# Nanobody substitutions against an S1 motif domain

The target is the S1 motif domain of polyribonucleotide nucleotidyltransferase from *Endomicrobium trichonymphae*.

Target sequence: GKIYKSRVTKIMAFGAFAEILPGKEGLIHISQLSNRHTKRVEDVVKEGDEVKVKVIEIDKQGRINLSIK

Starting nanobody, numbered sequentially along the chain: QVQLVESGGGLVQAGDSLRLSCAASGRTFRLKAMAWFRQAPGKEREFVAAISLSSGTTYYADSVRGRFTISKDNAKNTVNLRMNSLKSEDTAIYYCAASKYQVYFIAGFRELVDYWGQGTQVTVSS

Modelled complex:
Amino acid sequence: GKIYKSRVTKIMAFGAFAEILPGKEGLIHISQLSNRHTKRVEDVVKEGDEVKVKVIEIDKQGRINLSIK
Amino acid sequence: QVQLVESGGGLVQAGDSLRLSCAASGRTFRLKAMAWFRQAPGKEREFVAAISLSSGTTYYADSVRGRFTISKDNAKNTVNLRMNSLKSEDTAIYYCAASKYQVYFIAGFRELVDYWGQGTQVTVSS
């Protein structure tokens, strides 16, 4: 549940990767980019954007899932 | 800043097995995943298999599932692809790939690849 200042590093059709700490990236899934239905990731964020994100899950594989909401 | 070198390709007959190896060198500590892709003449480079370097979780294209096995060495800088029950449609240049991004989905993973090897030819004759 921690909140981080992050930098968007890569845009994909399914979401955006954001760096929350040096060498630590998580994924902001497209469903987590706003409280509304997001049609395209690039409508909400761009590479290089600084955004505040919340860690909503670190799964069994160690993958970090993030939300802007 | 990362170099990938493949080895183990060659000419084999259908039904044979081959083992490909990929050695990573340079600034490898940020790598999160390594993978194999392949490209047959006249086709786009396609995903074959990937492995998470931290968890060891593996991912396979449907066309190779059950026949190919990706694994990593204890050293974390080498990944292998054991290819069993080879078919003529497996003929391709096989490329080692590495990414600073973890695998969440197979779809689109090619676009996350940061480093490519030069490729090794695998030819399967019938």

All structures and changes in binding described here are computed predictions, and none has been checked by measurement.

## CDR3 and the target's strands

The first mutant, S55Q/Y104R, ranks far worse than the starting design. In that design, CDR2's Ser55 lies against the target's Gln61. CDR3's Tyr104 rests on the target's Phe17, Leu27 and Arg63 and hydrogen-bonds to Arg63 and the Ile64 backbone. The mutant has no reliable pose. Arginine may suit this greasy, already positive patch poorly, though either substitution could be responsible.

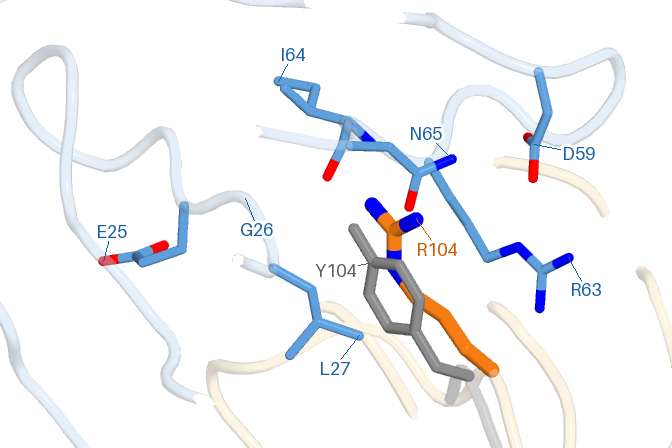
Y104R overlaid on the earlier pose near target Leu27, Arg63 and Ile64, with the old side chain gray, the new one orange and target residues blue. In every panel, a dashed line is a polar contact in that particular model; some don't hold up in repeat predictions, and the text doesn't count them.

Y104D/F105H is also predicted to weaken binding greatly, and its placement is uncertain. It removes both Tyr104 and the neighboring Phe105, which lies against the target's Phe14 and His29. The more polar replacements probably cover these surfaces less well.

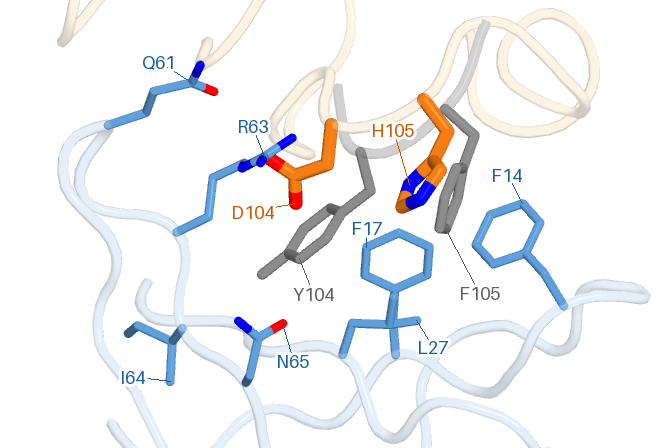
Y104D/F105H overlaid on the earlier pose, with target Phe14, Phe17, Leu27 and Arg63.

With G108V/E111Y, predicted affinity falls steeply. The binder's Gly108 and Glu111 only graze the target's Met12, with Glu111 also brushing Lys10. Such light contacts do not explain why the mutant lacks a dependable pose.

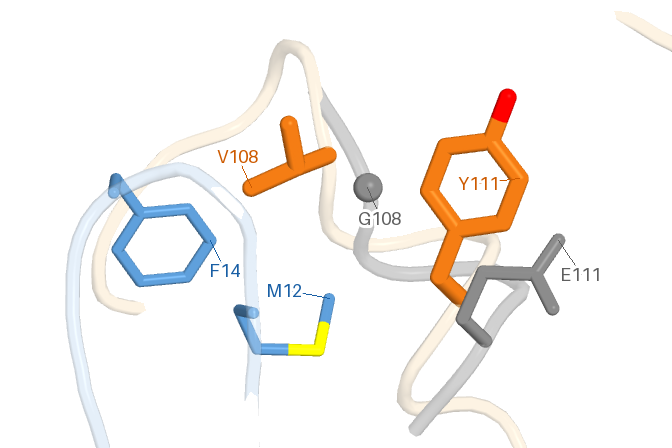
G108V/E111Y beside target Met12 and Phe14.

Y104W ranks better and becomes the current lead. Tryptophan keeps the packing on the target's Phe17, Leu27 and Arg63 and extends it to Ile64 and Asn65, although tyrosine's hydrogen bonds are gone. Because this substitution comes alone, it suggests that broad aromatic coverage matters more here than those bonds.

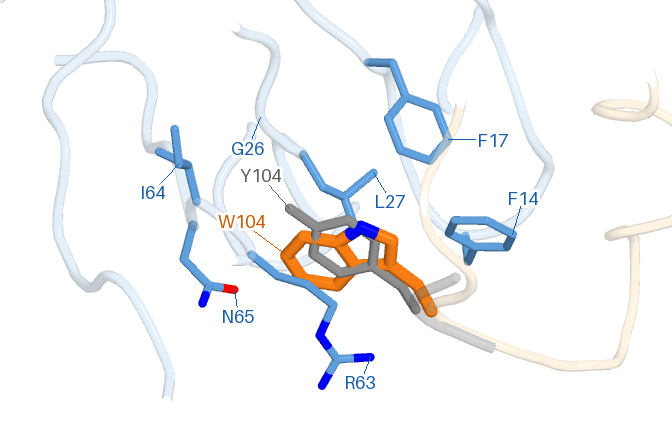
Y104W among target Phe17, Leu27, Arg63, Ile64 and Asn65.

## CDR3's flanking contacts and CDR2

For Y101F/A107V, the predicted effect is strongly negative. Phe101 keeps tyrosine's packing on the target's Lys10, Phe17 and Glu25, but has no hydroxyl to bond with Thr9. The salt bridge from the binder's Lys32 to Glu25 also disappears, while Val107, like alanine, only skims the target's Phe14. Losing polar contacts without replacement may be the cost, but neither substitution is isolated.

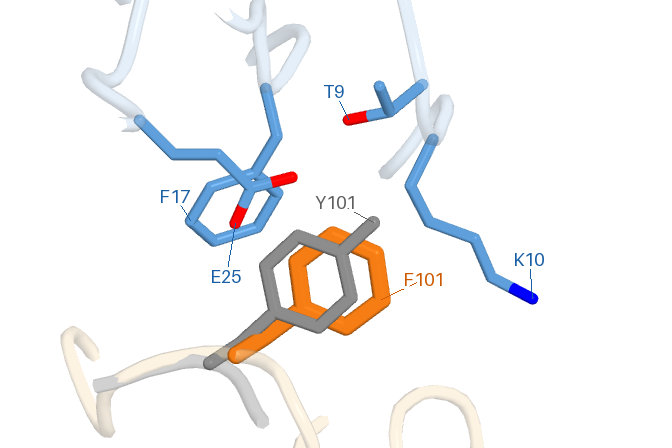
Y101F with target Thr9, Lys10, Phe17 and Glu25.

T57I/F105D is inferior to the current lead by the score. Ile57 meets the target's Gln61 as threonine did, but the binder's Ser55 loses that contact. Asp105 still touches the target's Phe14 and no longer reaches His29, while the binder's Trp104 picks up Phe14. The decline could come from either loop.

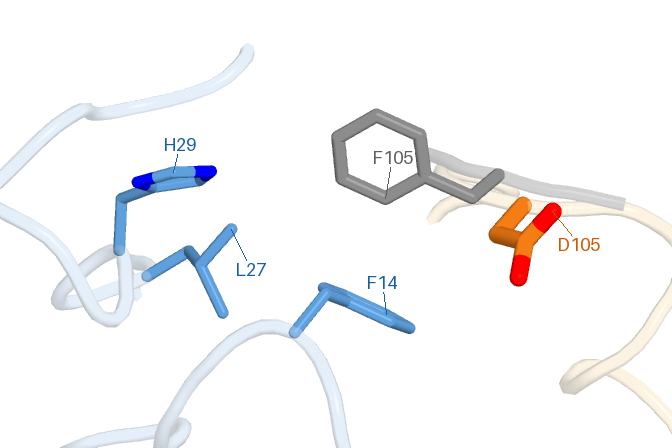
F105D near target Phe14, Leu27 and His29.

Predicted affinity drops sharply with S55K/V103Q, for which no trustworthy pose emerges. In the lead, Ser55 touches the target's Gln61 and Val103 hydrogen-bonds through its backbone to the target's Arg63. Glutamine could in principle make the same bond, so the cause may be altered loop shape or the lysine in CDR2.

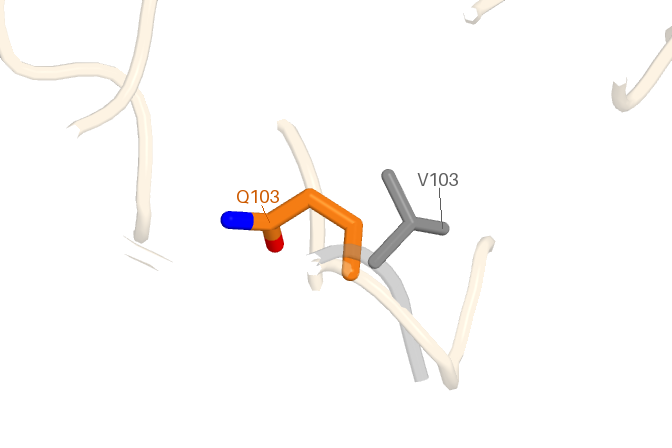
V103Q overlaid on the earlier pose, with no target residue close enough to draw.

L112W alone ranks far worse. Leu112 fits against the target's Lys10, Met12 and Phe17, whereas the tryptophan mutant cannot be placed with confidence. A plausible reading is that this site has too little room for a large, rigid ring system.

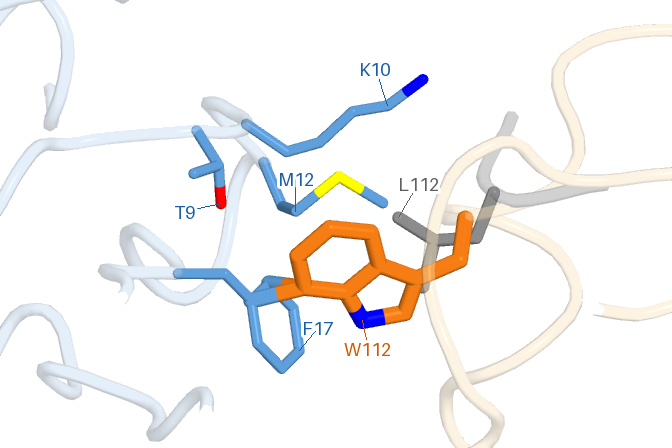
L112W beside target Thr9, Lys10, Met12 and Phe17.

Y101G/V103T is predicted to weaken binding severely, leaving the pose unresolved. Glycine removes the side chain that bonded to the target's Thr9 and covered Lys10, Phe17 and Glu25, and it may also loosen CDR3. Threonine resembles valine in shape but adds polarity where the backbone meets the target's Arg63. Either could contribute.

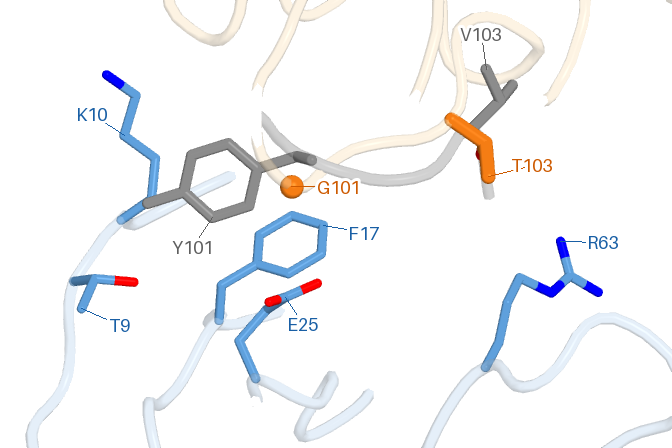
Y101G/V103T overlaid on the earlier pose, with target Thr9, Lys10, Phe17, Glu25 and Arg63.

By the score, S52N/E111L is far inferior, and it too lacks a credible pose. The lead's Ser52 has no persistent target contact, and its Glu111 only brushes the target's Lys10 and Met12. These contacts offer little explanation, although both mutants replacing Glu111 have fared badly.

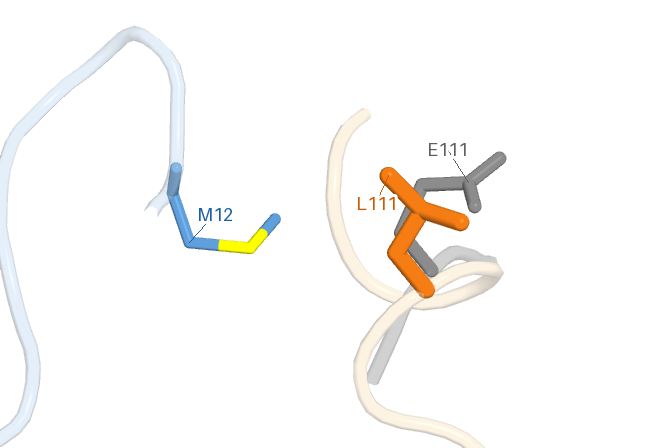
E111L overlaid on the earlier pose near target Met12.

The predicted effect of Y101F/L112K is heavily negative, with no well-defined complex. Phenylalanine again removes the hydroxyl that bonds to the target's Thr9. Lysine puts a positive charge where leucine met the target's nonpolar Met12 and Phe17, next to Lys10. That looks like a chemical mismatch, though its share of the loss is unknown.

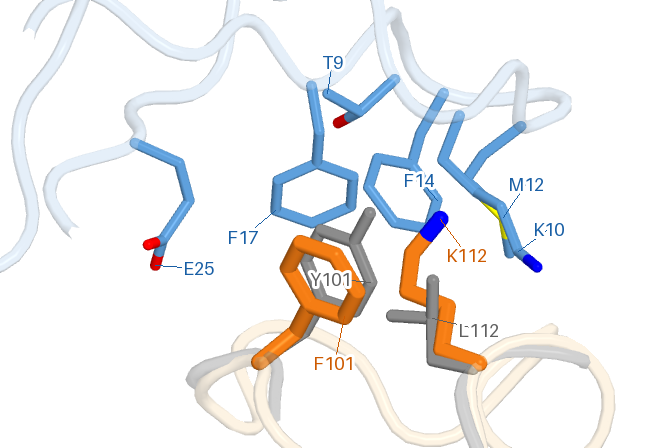
Y101F/L112K overlaid on the earlier pose, with target Thr9, Lys10, Met12, Phe17 and Glu25.

## Around the target's Gln61 and Phe14

S55V leaves predicted affinity essentially unchanged, so the Y104W design remains the current lead. Valine sits against the target's Gln61 just as serine does, suggesting that this contact needs no hydroxyl.

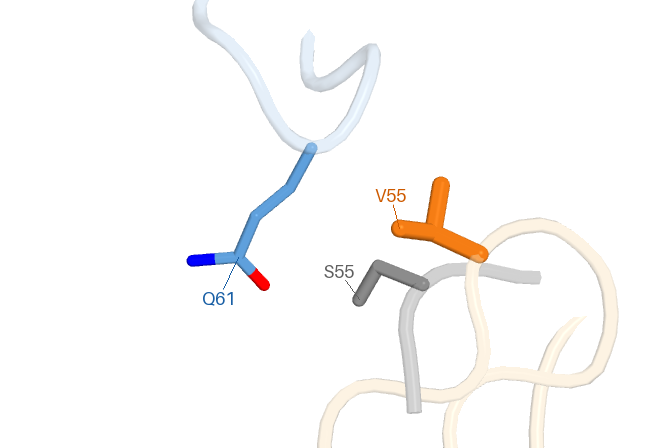
S55V beside target Gln61.

Y59M/F105L ranks far below the lead and yields no convincing pose. Methionine cannot reproduce the hydrogen bond from the binder's Tyr59 to the target's Gln61, and leucine replaces the ring lying on the target's Phe14 and His29. The lost bond is a plausible cause, but the pair cannot be separated.

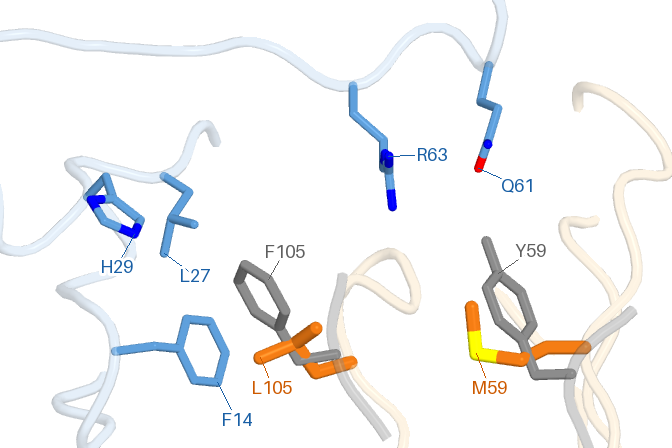
Y59M/F105L with target Phe14, His29 and Gln61.

Y101R/Q102F is predicted to strengthen binding and becomes the current lead. Arg101 gives up the bond to the target's Thr9, keeps the packing on Lys10, Phe17 and Glu25, and forms a salt bridge to Glu25 as the binder's Lys32 loses its own. Where Gln102 touched only the target's Arg63, Phe102 spreads across Gln61, Gly62 and Arg63.

In CDR2, Ser52 and Ser54 gain hydrogen bonds to the target's Gln61, the latter to its backbone, while Thr57 loses contact. The salt bridge and the wider packing may both help. Evidently the Thr9 bond is dispensable in this combination.

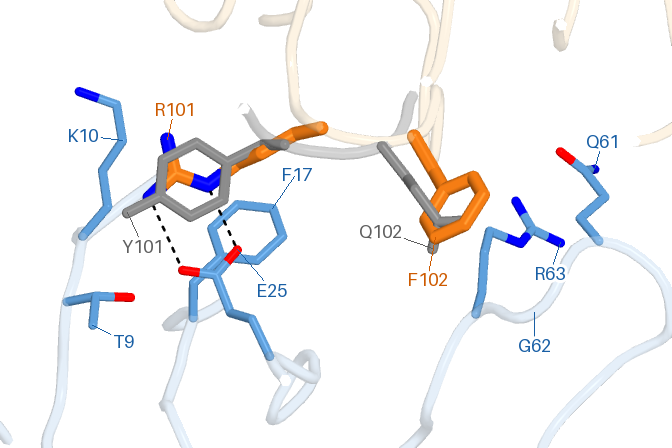
Y101R/Q102F with target Lys10, Phe17, Glu25, Gln61, Gly62 and Arg63.

Predicted affinity rises with S55V/G108Y, and both substitutions are carried forward. Val55 retains the contact with the target's Gln61. Where Gly108 hardly reached the target's Met12, Tyr108 lies against Ala13 and Phe14. The binder's Glu111 now packs on Met12, outweighing or accompanying two possible costs: Trp104 loses the target's Ile64, and Arg101 comes near the like-charged Lys10. Since S55V was neutral in an earlier lead, the new ring is the likelier source of the gain.

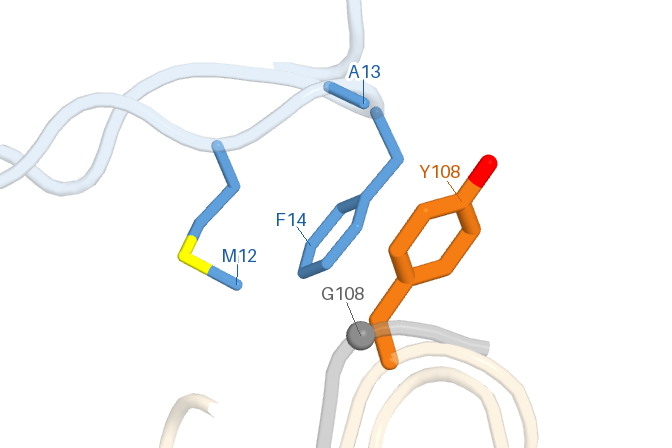
G108Y against target Met12, Ala13 and Phe14.

F105D ranks about level with the current lead and is not kept. Aspartate again retains the target's Phe14 and loses His29, so the ring at binder position 105 appears dispensable here. This casts suspicion on T57I in the earlier pairing, although the surrounding residues have since changed.

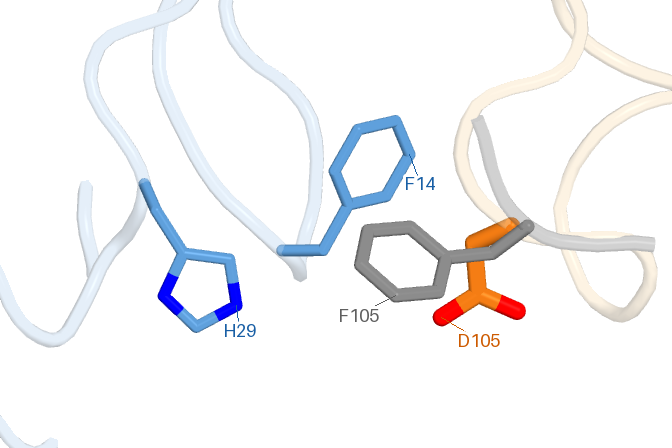
F105D beside target Phe14 and His29.

## The whole interface

The best design carries S55V/Y101R/Q102F/Y104W/G108Y. It ranks far better than the start and has a confidently predicted interface.

Final sequence: QVQLVESGGGLVQAGDSLRLSCAASGRTFRLKAMAWFRQAPGKEREFVAAISLSVGTTYYADSVRGRFTISKDNAKNTVNLRMNSLKSEDTAIYYCAASKRFVWFIAYFRELVDYWGQGTQVTVSS

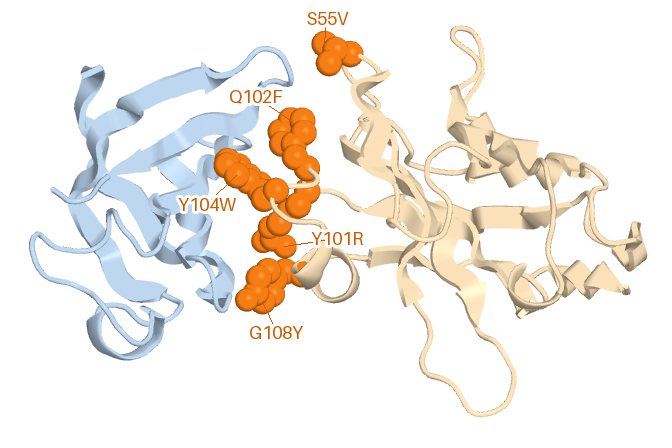
The final complex, with the target pale blue, the binder pale orange and side chains that differ from the start as orange spheres.

The predictions favor a CDR3 that covers the target with well-placed aromatic side chains. Binder position 104 prefers tryptophan across the target's Phe14, Phe17, Leu27, Arg63 and Asn65. The best design adds phenylalanine at 102 over the target's Gln61 to Arg63 and tyrosine at 108 on Ala13 and Phe14, though each arrived with another substitution. Position 105 is more forgiving.

Polar contacts complete the modelled interface. Arginine at binder position 101 supplies both a long packing surface and a charge for the target's Glu25, and Val103's backbone bonds to Arg63. In CDR2, Ser52, Ser54 and Tyr59 hydrogen-bond to the target's Gln61, while position 55 accepts compact serine or valine.

The predictions argue for keeping leucine at binder position 112, against the target's Lys10, Met12 and Phe17, and avoiding extra bulk there. More tentatively, because the evidence comes from paired substitutions, they disfavor charge at 104 or 112, long polar side chains at 55, phenylalanine or glycine at 101, and replacing Tyr59, Val103 or Glu111.